Scientist: The target is an HNH endonuclease from Aeromicrobium, possibly just one domain of it. Where does the binder, a nanobody, sit?

Colleague: Against a helix near the target's N-terminus and the neighbouring loops and strands. All the structures and outcomes here are computed, and none is measured.

Scientist: The target sequence is: MSTTSRFSEETRAVILARAGYCCELCGRSSRIWSGWSVHHRRPARMGGDRRPETRGAANGVLLCGSGVDGCHGWIESHPAEARGKGLILRRDEIPAEVVVELKRGAVLLDDRGGFELAA

The starting nanobody is: EVQLAESGGGLVEPGGSLRLSCAASGRISGDTIMGWGRQAPGKQRELVATITSGGTTQYVDSVKGRFTISRDNAKNTVYLQMNSLKPEDTAVYYCNAYYLTSNGRPKLSWGQGTQVTVSS

The two are predicted to dock like this:
Amino acid sequence: MSTTSRFSEETRAVILARAGYCCELCGRSSRIWSGWSVHHRRPARMGGDRRPETRGAANGVLLCGSGVDGCHGWIESHPAEARGKGLILRRDEIPAEVVVELKRGAVLLDDRGGFELAA
Amino acid sequence: EVQLAESGGGLVEPGGSLRLSCAASGRISGDTIMGWGRQAPGKQRELVATITSGGTTQYVDSVKGRFTISRDNAKNTVYLQMNSLKPEDTAVYYCNAYYLTSNGRPKLSWGQGTQVTVSS
């Protein structure tokens, strides 16, 4: 499974804190949902991705559901729309440099659990 | 799978202190992130603090310098020391754990909560 591309415990904690225990796309509280997941905006492919930003907090978004339900499932079934929102990135994109549209607004994420509004 | 039991809530005057405890039972991996959230009436549950198995902490800005989260991995217990309490800290405080189930799926579990009331 995932090795070099997996978010560390520390990075997952940073993402949970940034999200405030809420789904970052729909705003729903984590208490309501089981099976919560951190989505990789720029996916790791077979063979992995050793670039450090793949495992950085700017590449992760806390979403309700799984790959088949909730907001995470929506991304998997609507890739064109998700790409338009910055939720799916190309291999040459740097997550901290691409705006993502979340419940809190259109933002740039950093790798330290911060964000800034893009407008 | 993971059961969480909070204790330590109560009524306290502004400026006072309380210490919350949360004992986790059930199957807990070494990668379990524990934490505290709170919910005031009419509001959505918000983050208060998190702590990793290695002791790295995060806090919401409104409690920094006043609240301290700590963890005893041997007892699977997390604590929240709350100092300089303010009326706006009044809420039900919930312990949580973010962990992988036996099937490798992530789960966020919450306790039933303990009431903290800061009243002047």
């Amino acid at each position: 499974m995932s090795t070099t591309s997996r978010f560390s415990e520390e990075t997952r904690a940073v993402i949970l804190a940034r999200a405030g225990y809420c789904c970052e796309l729909c705003g729903r509280s984590s208490r309501i949902w089981s099976g919560w997941s951190v989505h990789h905006r720029r996916p790791a492919r077979m063979g992995g991705d050793r670039r450090p930003e793949t495992r950085g907090a700017a590449n992760g978004v806390l979403l309700c559901g799984s790959g088949v339900d909730g907001c995470h499932g929506w991304i998997e079934s609507h890739p064109a729309e998700a790409r338009g929102k910055g939720l799916i990135l190309r291999r040459d994109e740097i997550p901290a440099e691409v705006v993502v549209e979340l419940k809190r607004g259109a933002v740039l994420l950093d790798d330290r659990g911060g964000f800034e509004l893009a407008a | 799978e993971v059961q969480l039991a909070e204790s330590g809530g109560g009524l306290v005057e502004p400026g006072g202190s309380l210490r919350l405890s949360c004992a986790a039972s059930g199957r807990i991996s070494g990668d379990t992130i524990m934490g505290w959230g709170r919910q005031a009436p009419g509001k959505q549950r918000e983050l208060v603090a998190t702590i990793t198995s290695g002791g790295t902490t995060q806090y919401v800005d409104s409690v920094k310098g006043r609240f301290t989260i700590s963890r005893d991995n041997a007892k699977n217990t997390v604590y929240l020391q709350m100092n300089s309490l303010k009326p706006e800290d009044t809420a039900v405080y919930y312990c949580n754990a973010y962990y992988l189930t036996s099937n490798g799926r992530p789960k966020l579990s919450w306790g039933q909560g303990t009431q903290v009331t800061v009243s002047s």

Both chains are numbered sequentially, with no antibody scheme. What do T50V and Q58Y do together in CDR2?

Colleague: That design ranks far better. Q58 rests only against the target's A17, whereas the tyrosine covers A13, V14 and A17, a nonpolar helix face suited to a ring. V50 also firms up a faint contact with the target's Y21. Either mutation could be responsible, and both enter the working design, against which each new design is compared.

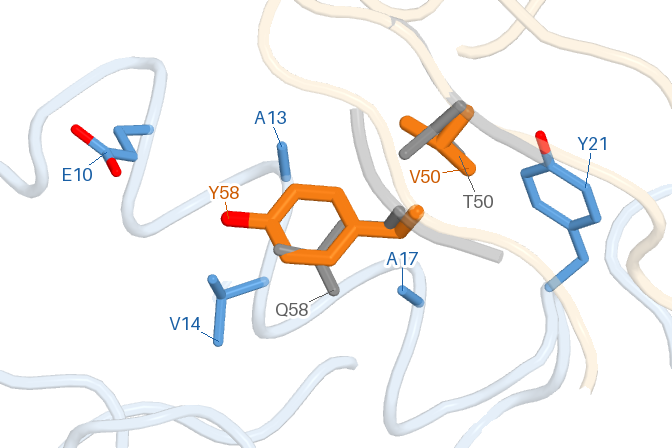
T50V and Q58Y near target A13, V14, A17 and Y21, with old side chains gray, new ones orange and target residues blue. Dashes in these pictures mark polar contacts in a single prediction; only those that persist from model to model count as bonds in the text.

Scientist: What about Y58R?

Colleague: It ranks worse. Arginine still reaches the target's V14 and A17 but loses A13. A flexible, charged side chain probably covers this patch less well than a flat ring.

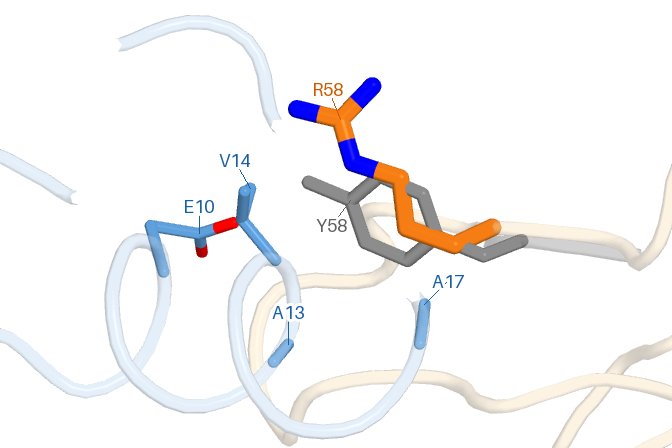
Y58R beside target A13, V14 and A17.

Scientist: And S53G, also in CDR2?

Colleague: It is predicted to be strongly deleterious. S53 hydrogen-bonds to the target's E9 through both backbone and side chain, and with glycine the binder cannot be placed reliably. Losing the hydroxyl and loosening the loop may both contribute.

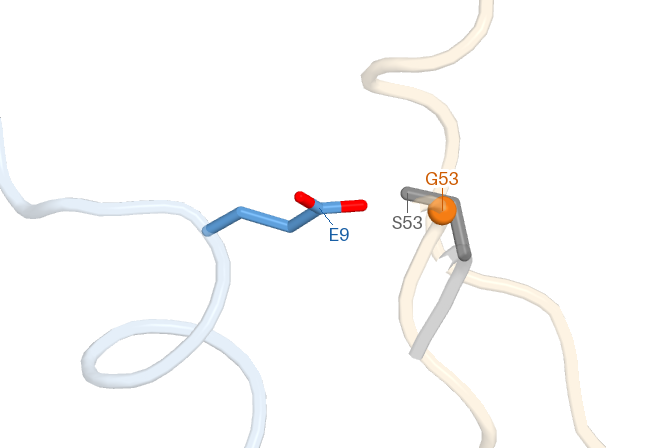
S53G beside target E9.

Scientist: How does Y58T fare?

Colleague: It comes out behind in the prediction. Of the tyrosine's partners on the target, threonine keeps only A17, apparently being too short to span the patch.

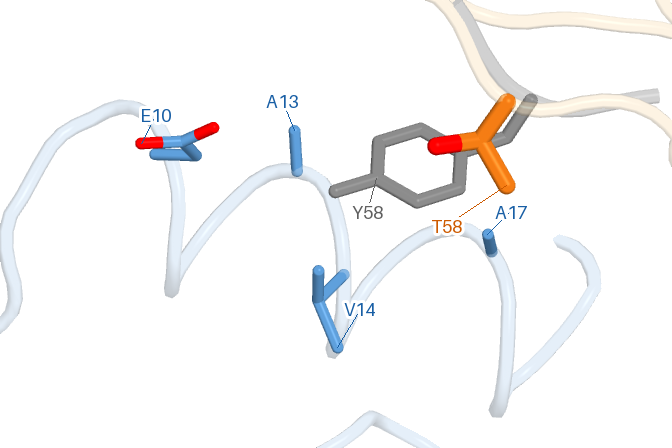
Y58T with target A13, V14 and A17.

Scientist: And Y58N?

Colleague: That ranks far worse, with no dependable model of the complex. A short, polar amide is presumably a poor substitute for a ring lying across alanine and valine.

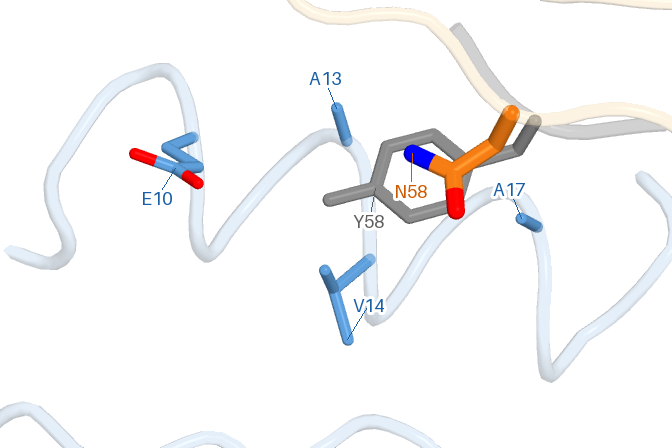
Y58N near target A13, V14 and A17.

Scientist: What happens with V50Y?

Colleague: The design is predicted to bind much worse. The new tyrosine trades the valine's contact with target Y21 for A13 and A17, and hydrogen-bonds to the A13 backbone. Meanwhile the binder's Y58 loses A13 and V14, which suggests that the two rings compete for one surface.

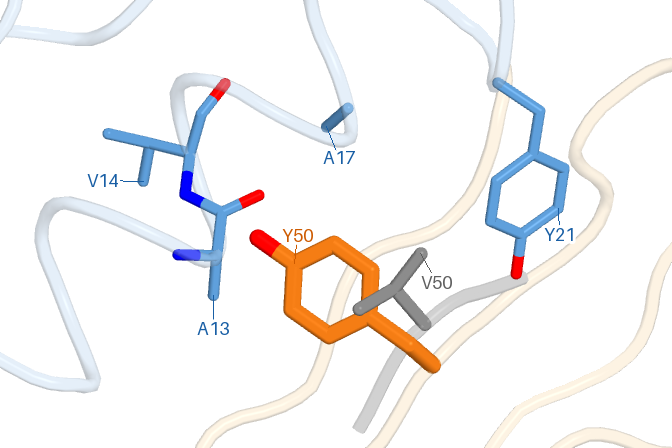
V50Y among target A13, V14, A17 and Y21.

Scientist: Over in CDR1, what does D31Y do?

Colleague: It falls far behind in the prediction. D31 lies against the target's E9, so removing its like charge might seem helpful, yet the tyrosine design has no trustworthy pose. The ring may be too bulky, or the acid may be useful with target R12 nearby.

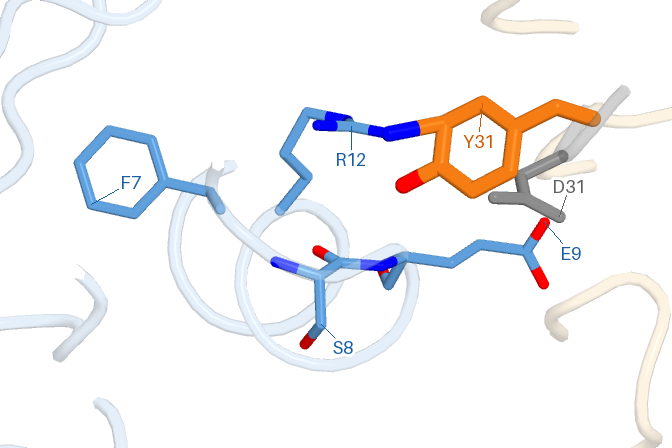
D31Y beside target E9 and R12.

Scientist: And P106W, in CDR3?

Colleague: This is predicted to be beneficial and joins the working design. Proline leans on the target's W36 and S37. Tryptophan touches R12 instead and forms a backbone-to-backbone hydrogen bond with W36, while the binder's L108 picks up target S30. Proline has no backbone NH, so replacing it plausibly lets the loop pair with the target's strand.

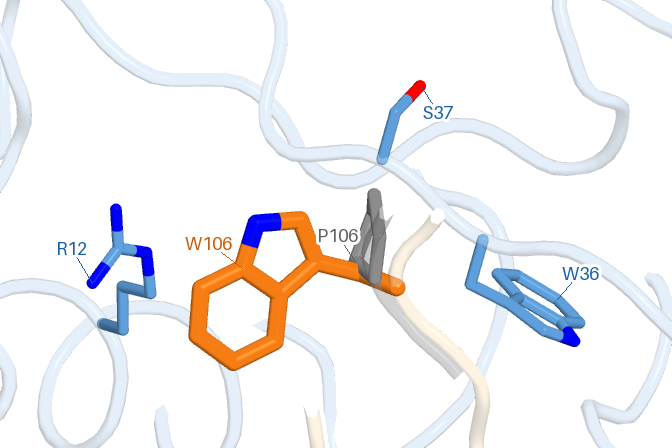
P106W with target R12, W36 and S37.

Scientist: What if that position changes again, with W106V?

Colleague: It ranks better, so valine is carried forward. The backbone bond stays, and the side chain lies along the target's W36, S37 and V38 rather than against R12. The binder's Y98 and L100 now touch R12, although its I33 loses target L16. A smaller residue seems to let the loop settle more easily.

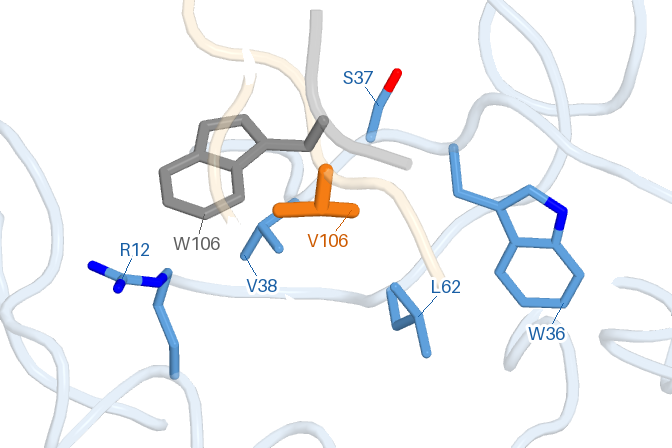
W106V with target R12, W36, S37 and V38.

Scientist: How about T52S in CDR2 together with V106S?

Colleague: The pair is predicted to be highly deleterious, and the binder's placement becomes uncertain. T52 normally sits against the target's E9 and E10, and V106 against the strand. Both mutations trim nonpolar surface, but this design alone cannot apportion the blame.

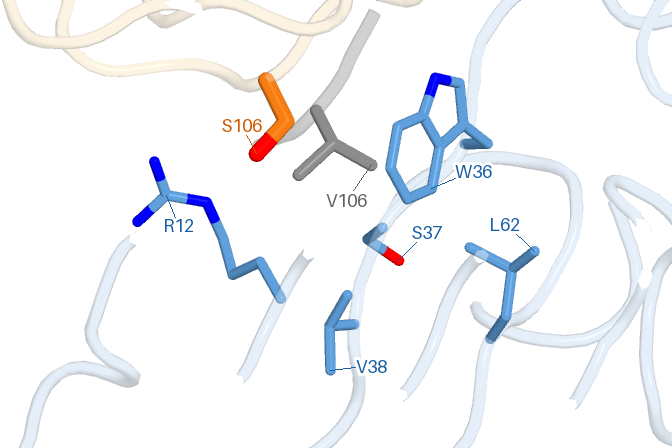
V106S near target W36, S37 and V38.

Scientist: What does Y98F do in CDR3?

Colleague: It comes out ahead in the prediction and is kept. The ring retains the target's R12 and L16 and adds L62. A spot lined by leucines probably prefers a ring without a polar hydroxyl.

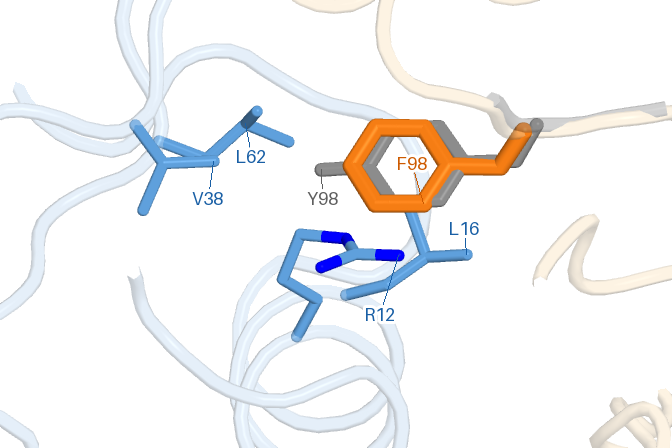
Y98F among target R12, L16 and L62.

Scientist: And V106S by itself?

Colleague: It is predicted to be neutral, so valine stays. Serine gives up the target's S37 and V38 but keeps its contact and backbone bond with W36, suggesting that this bond matters more than the extra packing. That casts suspicion on T52S in the earlier pair, though the working design has changed since.

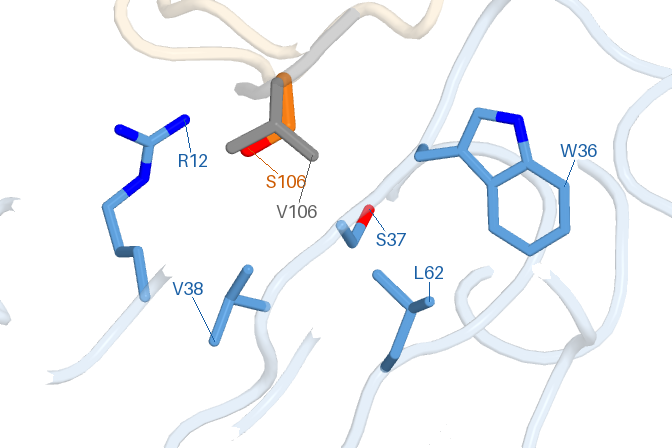
V106S alongside target W36, S37 and V38.

Scientist: What about D31E?

Colleague: It ranks about the same and is not adopted. In the working design, D31 touches the target's E9 and forms a salt bridge and a backbone hydrogen bond with R12. Glutamate loses the backbone bond but keeps the rest, so either acid appears to serve.

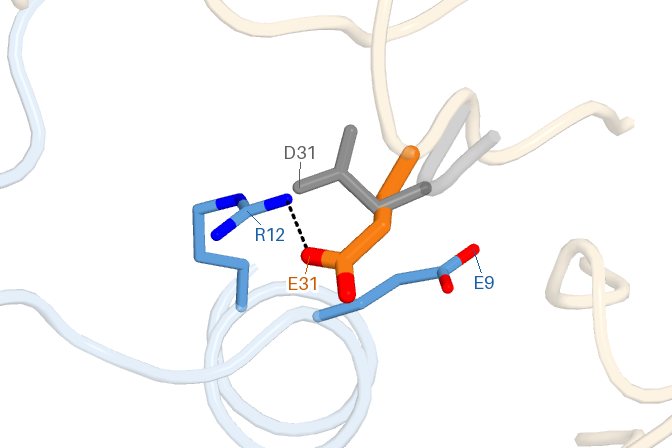
D31E with target E9 and R12.

Scientist: And D31Q combined with L108A in CDR3?

Colleague: That design is predicted to bind worse. Uncharged glutamine loses the salt bridge and only grazes the target's E9 and R12. Alanine gives up the leucine's contacts with target Y21 and W36. Either loss could explain the result.

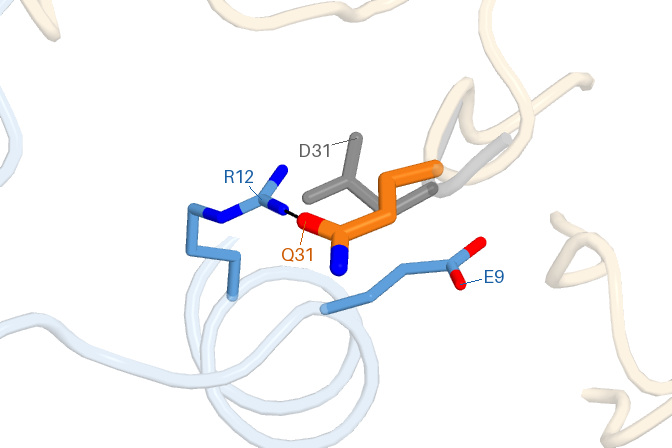
D31Q near target E9 and R12.

Scientist: How does L100W do, also in CDR3?

Colleague: It ranks far worse. Tryptophan keeps the leucine's contact with target R12 and adds R6, while the binder's L108 loses target W36. The bulk may disturb the loop, but the contacts do not explain so large a drop.

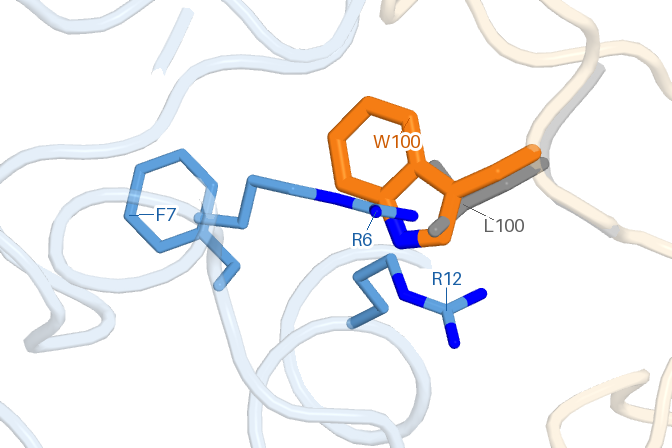
L100W beside target R6 and R12.

Scientist: And L108W?

Colleague: The prediction is essentially unchanged, and leucine stays. Tryptophan keeps the target's W36 and swaps Y21 for S30. The binder's L47 and V50 gain target L16, but its F98 loses R12 and L62, so gains and losses may cancel.

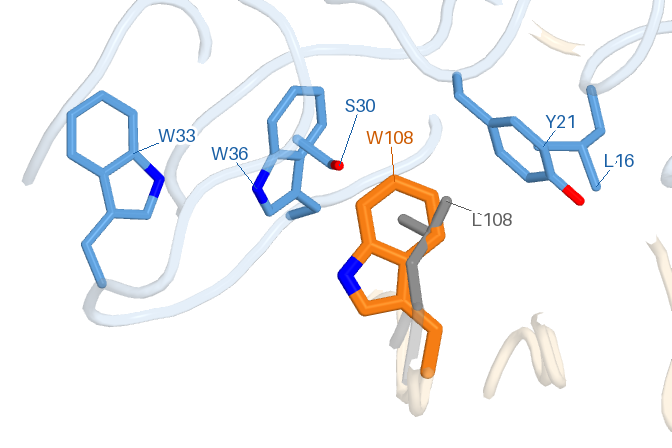
L108W among target Y21, S30 and W36.

Scientist: Back in CDR2, what about V50P with T52S?

Colleague: They come out far behind in the prediction, without a credible pose. V50 only brushes the target's A13, L16 and Y21 at this stage, but proline could distort the binder's strand. T52 touches target E9 and hydrogen-bonds to E10, and serine lacks the methyl that may help position it. Neither mutation is tested alone.

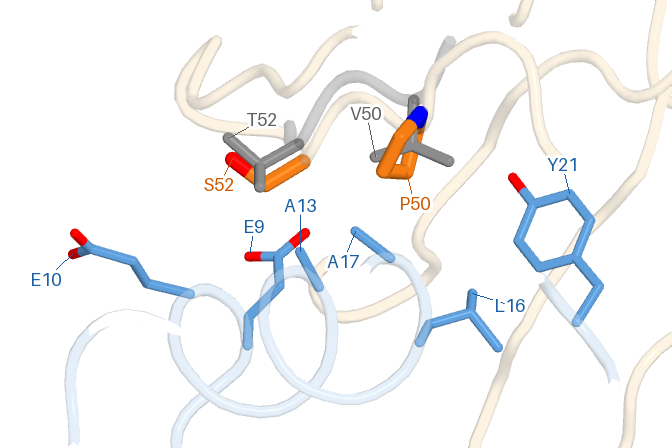
V50P and T52S near target E9, E10, A13, L16 and Y21.

Scientist: What do T101V and G104D do in CDR3?

Colleague: Together they are predicted to be beneficial, and both are kept. Position 101 makes no lasting target contact as either residue, and neither does G104. D104, however, lies against the target's V38, pairs backbones with it, and hydrogen-bonds to both the backbone and side chain of H40. The binder's N103 also bonds to the backbone of target M1, while L100 leaves R12. The contacts point to the aspartate, but a contribution from V101 cannot be excluded.

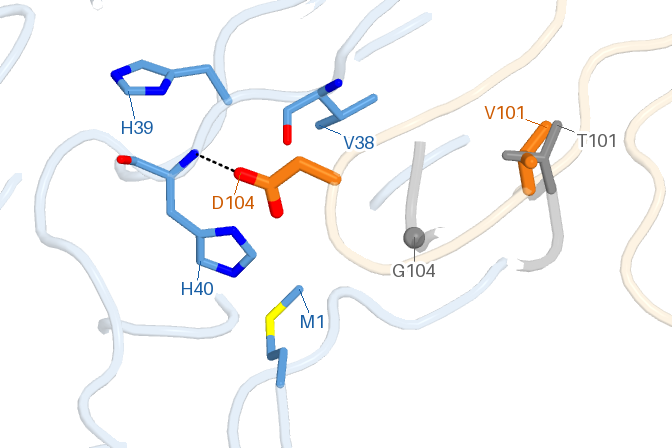
G104D and T101V, with the old binder laid onto the new pose and target M1, V38, H39 and H40 drawn.

Scientist: Which design is best overall?

Colleague: This last one. It carries T50V, Q58Y, Y98F, T101V, G104D and P106V, ranks far better than the start, and has a confidently predicted interface.

Its sequence is: EVQLAESGGGLVEPGGSLRLSCAASGRISGDTIMGWGRQAPGKQRELVAVITSGGTTYYVDSVKGRFTISRDNAKNTVYLQMNSLKPEDTAVYYCNAFYLVSNDRVKLSWGQGTQVTVSS

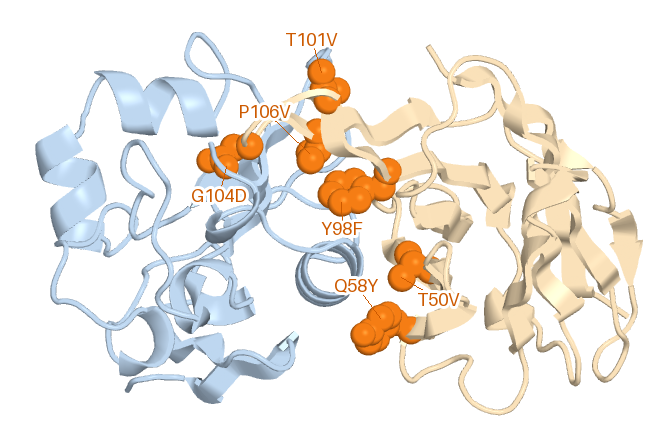
The final complex, with the target pale blue, the binder pale orange and side chains that differ from the start as orange spheres.

Scientist: So what does this target want from a binder?

Colleague: Along the target's helix, the predictions favor tyrosine at binder position 58 over A13, V14 and A17, with a compact valine at 50. They favor keeping the binder's T52 and S53 as hydrogen-bond partners for target E10 and E9, and an acid at 31 near target R12. Phenylalanine at 98 suits the target's L16 and L62.

Along the target's strand, they favor backbone pairing from CDR3: a small residue other than proline at 106 opposite W36, and probably aspartate at 104 for V38 and H40. Leucine or tryptophan serves at 108.

They disfavor large aromatics at binder positions 31, 50 and 100, glycine at 53, and short or charged replacements at 58. Both designs containing T52S also rank far worse, though it always has a partner mutation.